# Reading a nanobody interface with ribonuclease VapC

The starting design is a 118-residue nanobody whose three CDR loops rest on helices and loops of ribonuclease VapC from a Thermoleophilaceae bacterium. Every structure and outcome here is a model's prediction, not a measurement.

Target: MISPDTSVLIAGFVPTHPFHSRAARRLAAVRRDGRLVAHTLAETYAVLTAPGGPYRAGPEAVVDYLEQFLGRPPAALSGSAYADHVRRLSRLALVGGAVYDALIALTATDAGATLVSLDRRAARSYRACGVEAELLN

Starting nanobody: QVQLVESGGGLVRPGGSLRLSCAASGSTSSIYVEGWYRQAPGKQRELVARILFDDTIEYADSVKGRFTISRDNAKNAVYLQMNSLKPEDTAVYYCNAWTRGGGVQQYWGQGTQVTVSS

Predicted structure:
Amino acid sequence: MISPDTSVLIAGFVPTHPFHSRAARRLAAVRRDGRLVAHTLAETYAVLTAPGGPYRAGPEAVVDYLEQFLGRPPAALSGSAYADHVRRLSRLALVGGAVYDALIALTATDAGATLVSLDRRAARSYRACGVEAELLN
Amino acid sequence: QVQLVESGGGLVRPGGSLRLSCAASGSTSSIYVEGWYRQAPGKQRELVARILFDDTIEYADSVKGRFTISRDNAKNAVYLQMNSLKPEDTAVYYCNAWTRGGGVQQYWGQGTQVTVSS
């Protein structure tokens, strides 16, 4: 089963995106047999609705869009798993904003999902915690 | 937690070229939008060019074909190559970045002056 990161979800939301068609095809697979990471759900909403940002989408339109991918409940860490992963990040020297990408990657792994991404910079953070995402081309 | 520092501004004749650089430091892996804005005296700050997380590029109509934005992820740097400069390109140019992950945040550099004059 697969889990899209924010980059894939944004590409699927924006019809004029250069990767829209590829993202939409992968997101069709997510609707059938995929799962969002809970933090990715919140992050995608925040990025798409941000005032002054490149997307400035309406909150209701974003929620309606994201609902399509919630056939399974979003994957989330238990409190103890969350704490264990944060301790691991300190040993990997993953700091600052890279923490959130690492937690997304580890949450997807714990749920048995393969991450799909368009974001090579985020993919480096995933790889740093031992998670290899599938990059769309 | 991102700091942006611009360089490369200066005085140039019409038709000339300049290359602006923006060095990013701090939590740079969470940047999902970075680019350039400019503000001329008495005008509002306007978008010049930006790069999205997936290398999608957007330009203002007034600079298309003359300006090229690029990114070097290994150096955490963003560049603006400005060719065929016109007097109306005179402005303070600001580097801008947006981050995700722990919330959406916007960061600005302090700006670099570009003056196009004979």

Numbering runs sequentially along each chain, not by an antibody scheme. Target residues are marked as such; all others are the binder's.

CDR1 lies against target R121 and V47, with E34 forming a salt bridge to the arginine. CDR2 covers target S7, I10, H17, P18 and P54. In CDR3, R100 pairs with target E43, D101 and D119. Each round mutates the incumbent, the best design so far.

## CDR1 and its neighbours

Problem 1. S29 grazes target R121 and S125, Y32 packs on target V47, and D54 hydrogen-bonds to target H17. What do S29D, Y32F and D54G do?

Solution. The variant outperforms the start in silico and becomes the incumbent. D29 packs on target R121, forms a salt bridge with target R124 and hydrogen-bonds to target S125. F32 keeps the valine contact. G54 gives up its hydrogen bond, while the F53 backbone gains bonds to target H17 and Y55. An acid suits the arginine-rich helix, though the three mutations share the credit.

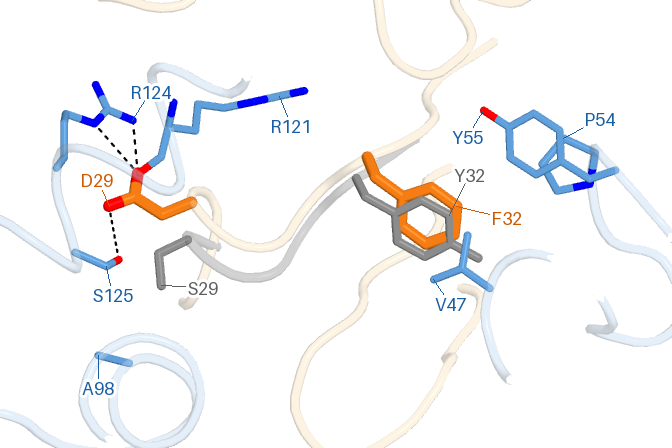
S29D and Y32F near target V47, R121, R124 and S125, with old side chains gray, new ones orange and target residues blue. Throughout, dashed lines are the polar contacts of just the one model drawn; the text counts only contacts that most of the models share.

Problem 2. F32 packs on target V47. How does F32I fare?

Solution. It is less likely to bind, by the model. I32 still meets the valine, so the contacts do not explain the decline; a flat ring may simply fit better.

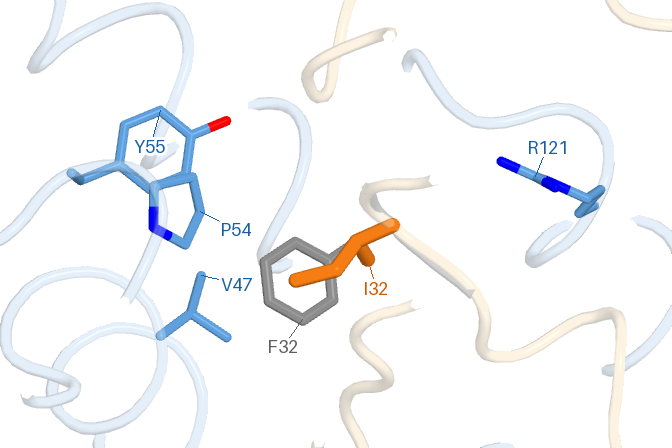
F32I beside target V47, P54 and Y55.

Problem 3. D29 pairs with target R124, I31 packs on target R121, and F53 on target S7, I10 and D119. What follows from D29E, I31L and F53W?

Solution. The variant underperforms badly in silico, and the model cannot place it reliably. Each mutation keeps the general chemistry but alters size or shape, suggesting a tight fit at one or more sites.

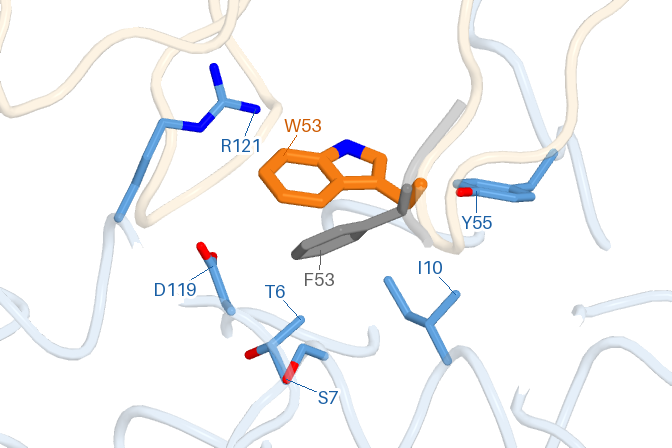
F53W overlaid on the incumbent's pose, near target S7, I10 and D119.

## Around CDR3 and the CDR2 turn

Problem 4. D29 bridges to target R124, G54 skims target H17 and P18, and R100 pairs with three target acids. What about D29S, G54D and R100L?

Solution. By the model, binding is far less likely, and no dependable pose emerges. Removing the charges behind two sets of salt bridges is a plausible cause, though the aspartate at 54 may contribute.

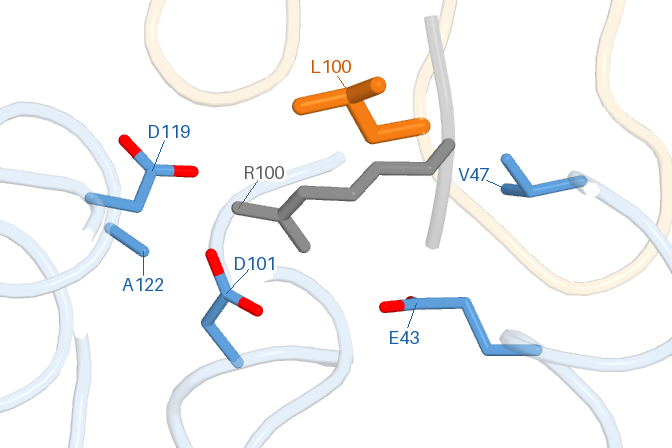
R100L overlaid on the incumbent's pose, near target E43, D101 and D119.

Problem 5. R50 packs on target P54, while G54 and G102 only brush target H17 and Y100, respectively. How do R50I, G54D and G102P perform?

Solution. They fall far below the incumbent in silico. D54 hydrogen-bonds to target H17 and P102 packs on target Y100, but I50 makes no lasting contact. L52 leaves target P54, and F53 loses both backbone bonds. The new contacts apparently cannot repay the disruption of CDR2.

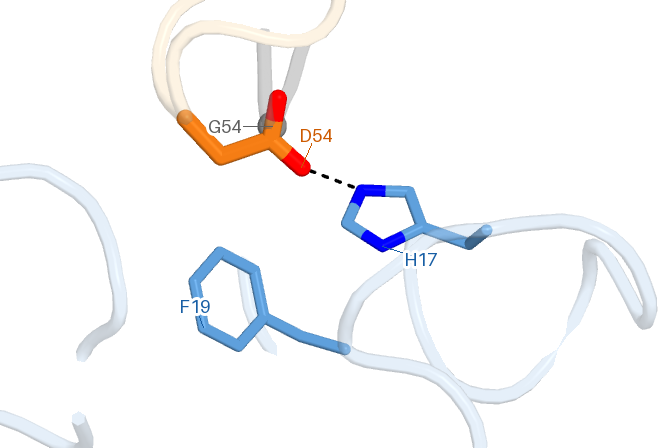
G54D beside target H17 and F19.

Problem 6. F32 rests on target V47, and G102 lightly touches target Y100. What happens with F32M and G102I?

Solution. The model finds this pair much less likely to bind. M32 keeps the valine and I102 packs on the tyrosine, but D29 loses target R121 and S125, and V104 loses target A50. Replacing a flexible glycine or a rigid ring may shift the loops.

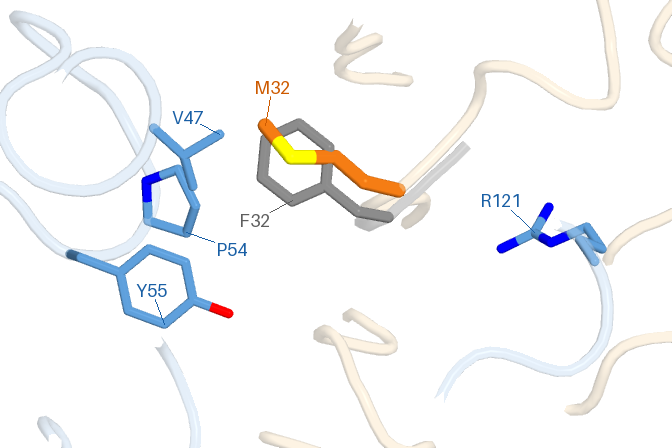
F32M near target V47, P54 and Y55.

Problem 7. L52 packs on target P54, and V104 on target A46, V47 and A50. What is the effect of L52Y and V104F?

Solution. In silico performance drops sharply. Y52 adds target Y55, and F104 trades target A46 for P54. Meanwhile D29 and F53 lose hydrogen bonds to target S125 and H17, respectively. The larger rings probably displace their neighbours.

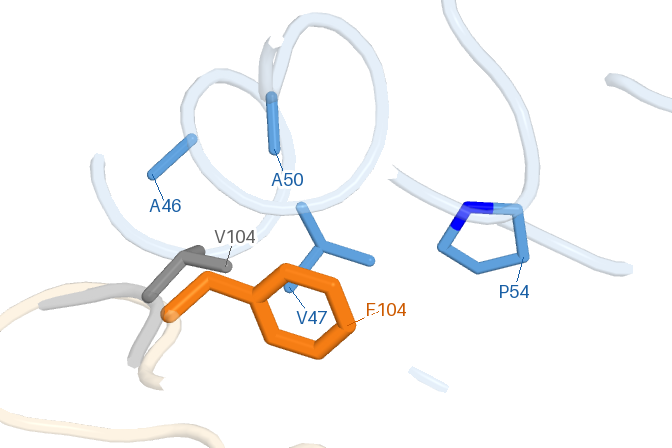
V104F among target A46, V47, A50 and P54.

## CDR1 at the target's arginines

Problem 8. I31 packs on target R121 and hydrogen-bonds to it through the backbone. What does I31V do?

Solution. Binding becomes far less likely, by the model, which finds no convincing pose. Valine is just one carbon smaller, so isoleucine's full reach along the arginine seems important.

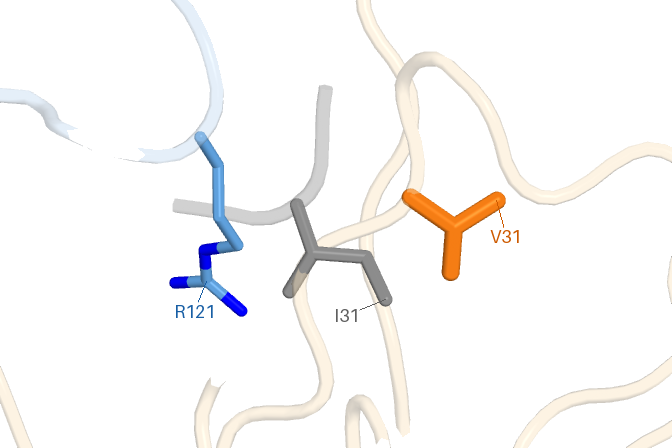
I31V overlaid on the incumbent's pose, beside target R121.

Problem 9. S27 grazes target G97, D29 pairs with target R124, and F32 packs on target V47. Where do S27R, D29P and F32G lead?

Solution. The variant underperforms by a wide margin in silico. R27 finds no stable partner, P29 and G32 hardly meet the target, and I31 stops packing on target R121. Losing both acid and ring probably unseats CDR1.

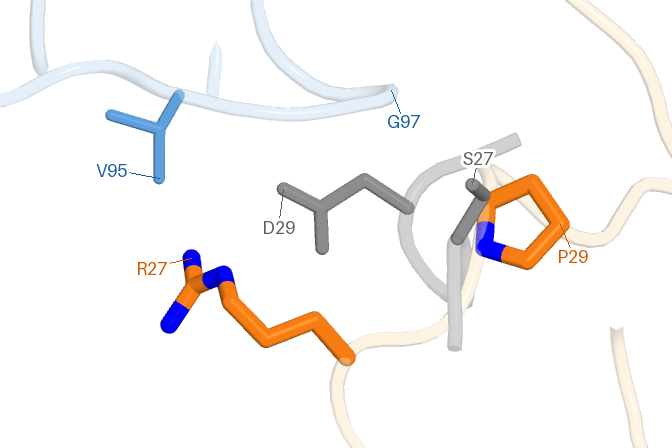
D29P and S27R near target V95 and G97, with the old binder overlaid on the new pose.

## The acidic patch and the proline loop

Problem 10. W98 packs on target G52 and G53, and R100 bridges to target E43, D101 and D119. How do W98I and R100M compare?

Solution. They are much less likely to bind, by the model. I98 only skims the glycine loop. M100 packs on target T6, E43 and V47 but cannot form salt bridges. Both the broad ring and the charge may be missed.

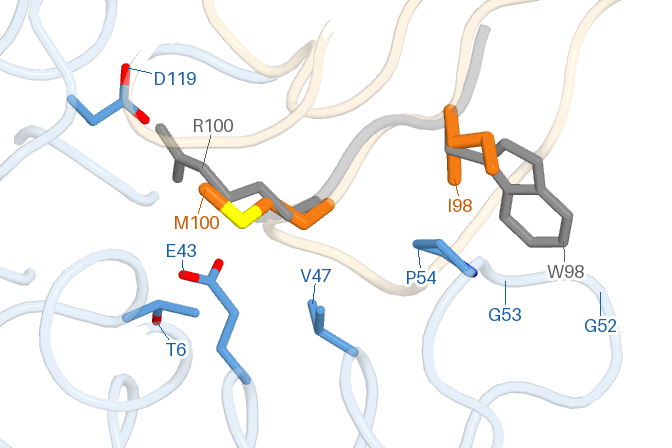
R100M and W98I near target E43, G52, G53 and D119.

Problem 11. V33 packs on target P54. What comes of V33I?

Solution. It trails the incumbent badly in silico, with no trustworthy pose. There may be no room for another carbon against the proline.

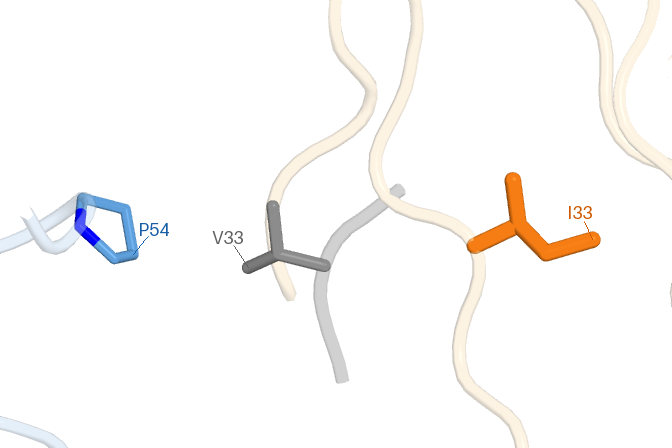
V33I overlaid on the incumbent's pose, beside target P54.

Problem 12. D29 engages target R121, R124 and S125, while F53 packs on target S7, I10 and D119. What do D29S and F53R bring?

Solution. The model makes binding far less likely. R53 gains a salt bridge to target D119 but leaves target I10 and both backbone bonds behind. S29 scarcely touches the target, and I31 loses its packing on target R121. One new charge pair evidently fails to offset these losses.

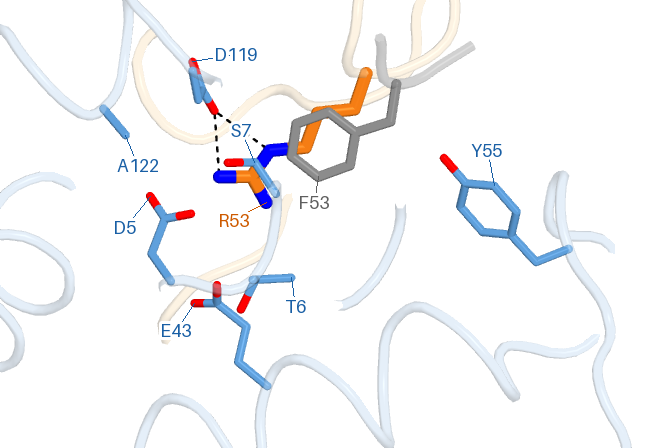
F53R near target T6, S7 and D119.

Problem 13. V33 sits on target P54, and R100 among the target's acids. How do V33T and R100M fare?

Solution. The pair underperforms in silico. T33 keeps the proline contact, while M100 again replaces salt bridges with packing, a likely cost. The milder decline than in round 10 suggests that W98I hurt there, although V33T might help here.

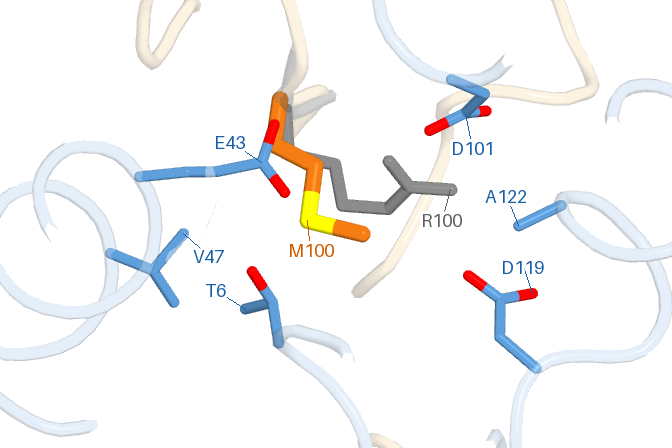
R100M near target E43, D101 and D119.

## Side chains of CDR1 and CDR2

Problem 14. S27 brushes target G97, and F32 packs on target V47. What results from S27T and F32M?

Solution. This design is less likely to bind, by the model. Both residues keep their contacts, leaving the cause unclear. Together with round 2, the result hints that position 32 prefers a ring.

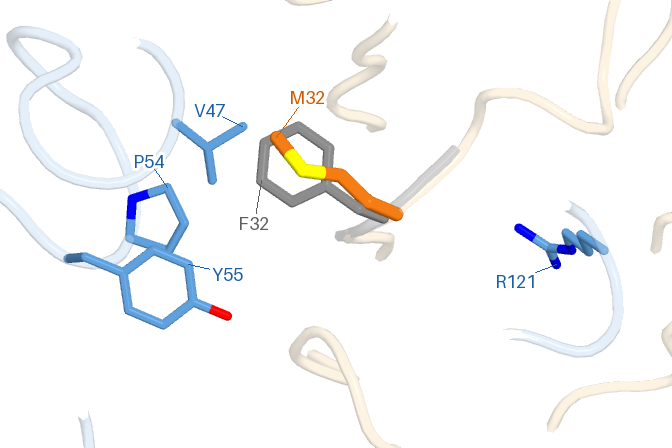
F32M beside target V47, P54 and Y55.

Problem 15. F53 packs on target S7, I10 and D119, with backbone bonds to target H17 and Y55. What does F53I do?

Solution. It outperforms the incumbent in silico and takes its place. I53 keeps target S7, I10 and H17, dropping the other two, while framework N76 gains a hydrogen bond to target R124. A compact hydrophobic side chain may let the binder settle more comfortably.

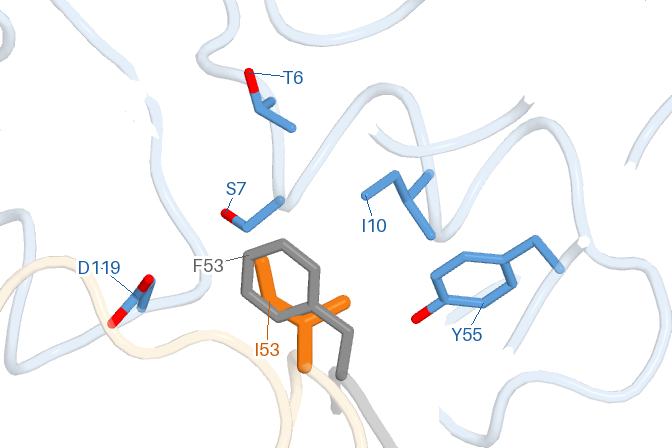
F53I near target S7, I10, Y55 and D119.

Problem 16. V33 packs on target P54, and T56 on target P18. What happens with V33A and T56A?

Solution. The variant is more likely to bind, by the model, and becomes the incumbent. A33 only grazes its proline, A56 packs on target H17 and P18, and F32 and L52 both gain target Y55. Smaller side chains may allow a closer approach, consistent with round 11, but neither mutation is tested alone.

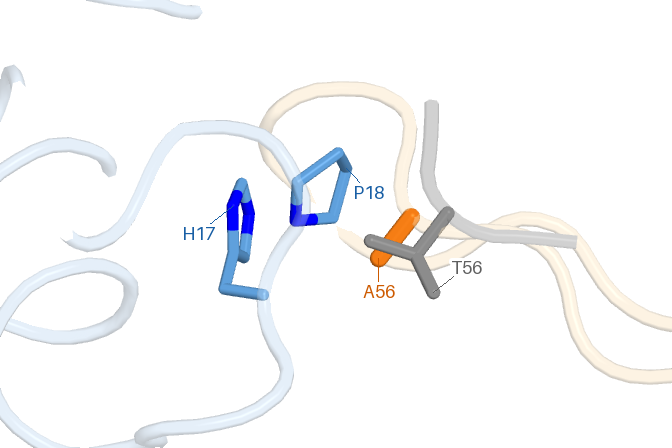
T56A beside target H17 and P18.

Problem 17. G54 lightly touches target H17, F19 and L118. How does G54S perform?

Solution. It underperforms heavily in silico. S54 packs on target H17, but I53 moves from target S7 and I10 to R121, and I31 loses its packing on that arginine. Glycine probably permits a snug turn that a side chain disturbs, which also fits both rounds containing G54D.

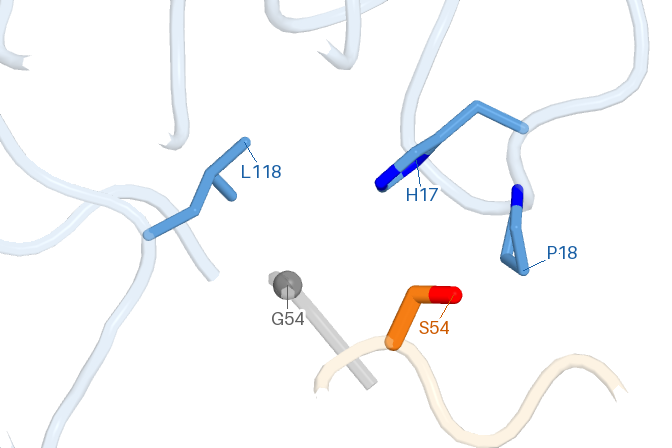
G54S near target H17, P18 and L118.

## What the target asks of a binder

The best design comes from round 16 and carries S29D, Y32F, V33A, F53I, D54G and T56A. It far outperforms the start in silico, with a confidently predicted interface.

Final nanobody: QVQLVESGGGLVRPGGSLRLSCAASGSTDSIFAEGWYRQAPGKQRELVARILIGDAIEYADSVKGRFTISRDNAKNAVYLQMNSLKPEDTAVYYCNAWTRGGGVQQYWGQGTQVTVSS

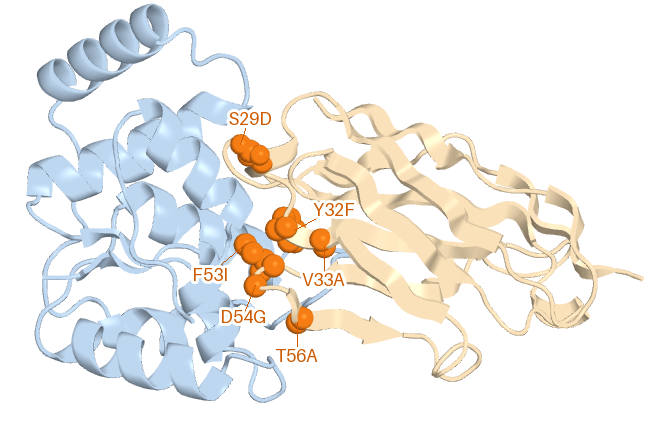
The final complex, with the target pale blue, the binder pale orange and side chains that differ from the start as orange spheres.

The predictions favor complementary charges at two sites: D29 and E34 facing target R124 and R121, and R100 facing target E43, D101 and D119. They also favor closely fitted hydrophobic groups: I31 along target R121, F32 on target V47, P54 and Y55, and I53 on target S7 and I10. The unchanged R50, L52 and W98 cover the target's G52 to Y55 loop, while V104 rests on the helix bearing target V47, though these four are only ever mutated in combinations.

Small residues are favored alongside these contacts, with alanine at 33 and 56 and glycine at 54. The predictions argue against removing the charges at 29 and 100, shortening I31, replacing the ring at 32, enlarging 33 or giving 54 a side chain. More tentatively, they discourage added bulk at 52, 53, 102 and 104, since a new contact on this surface often comes at the expense of existing ones.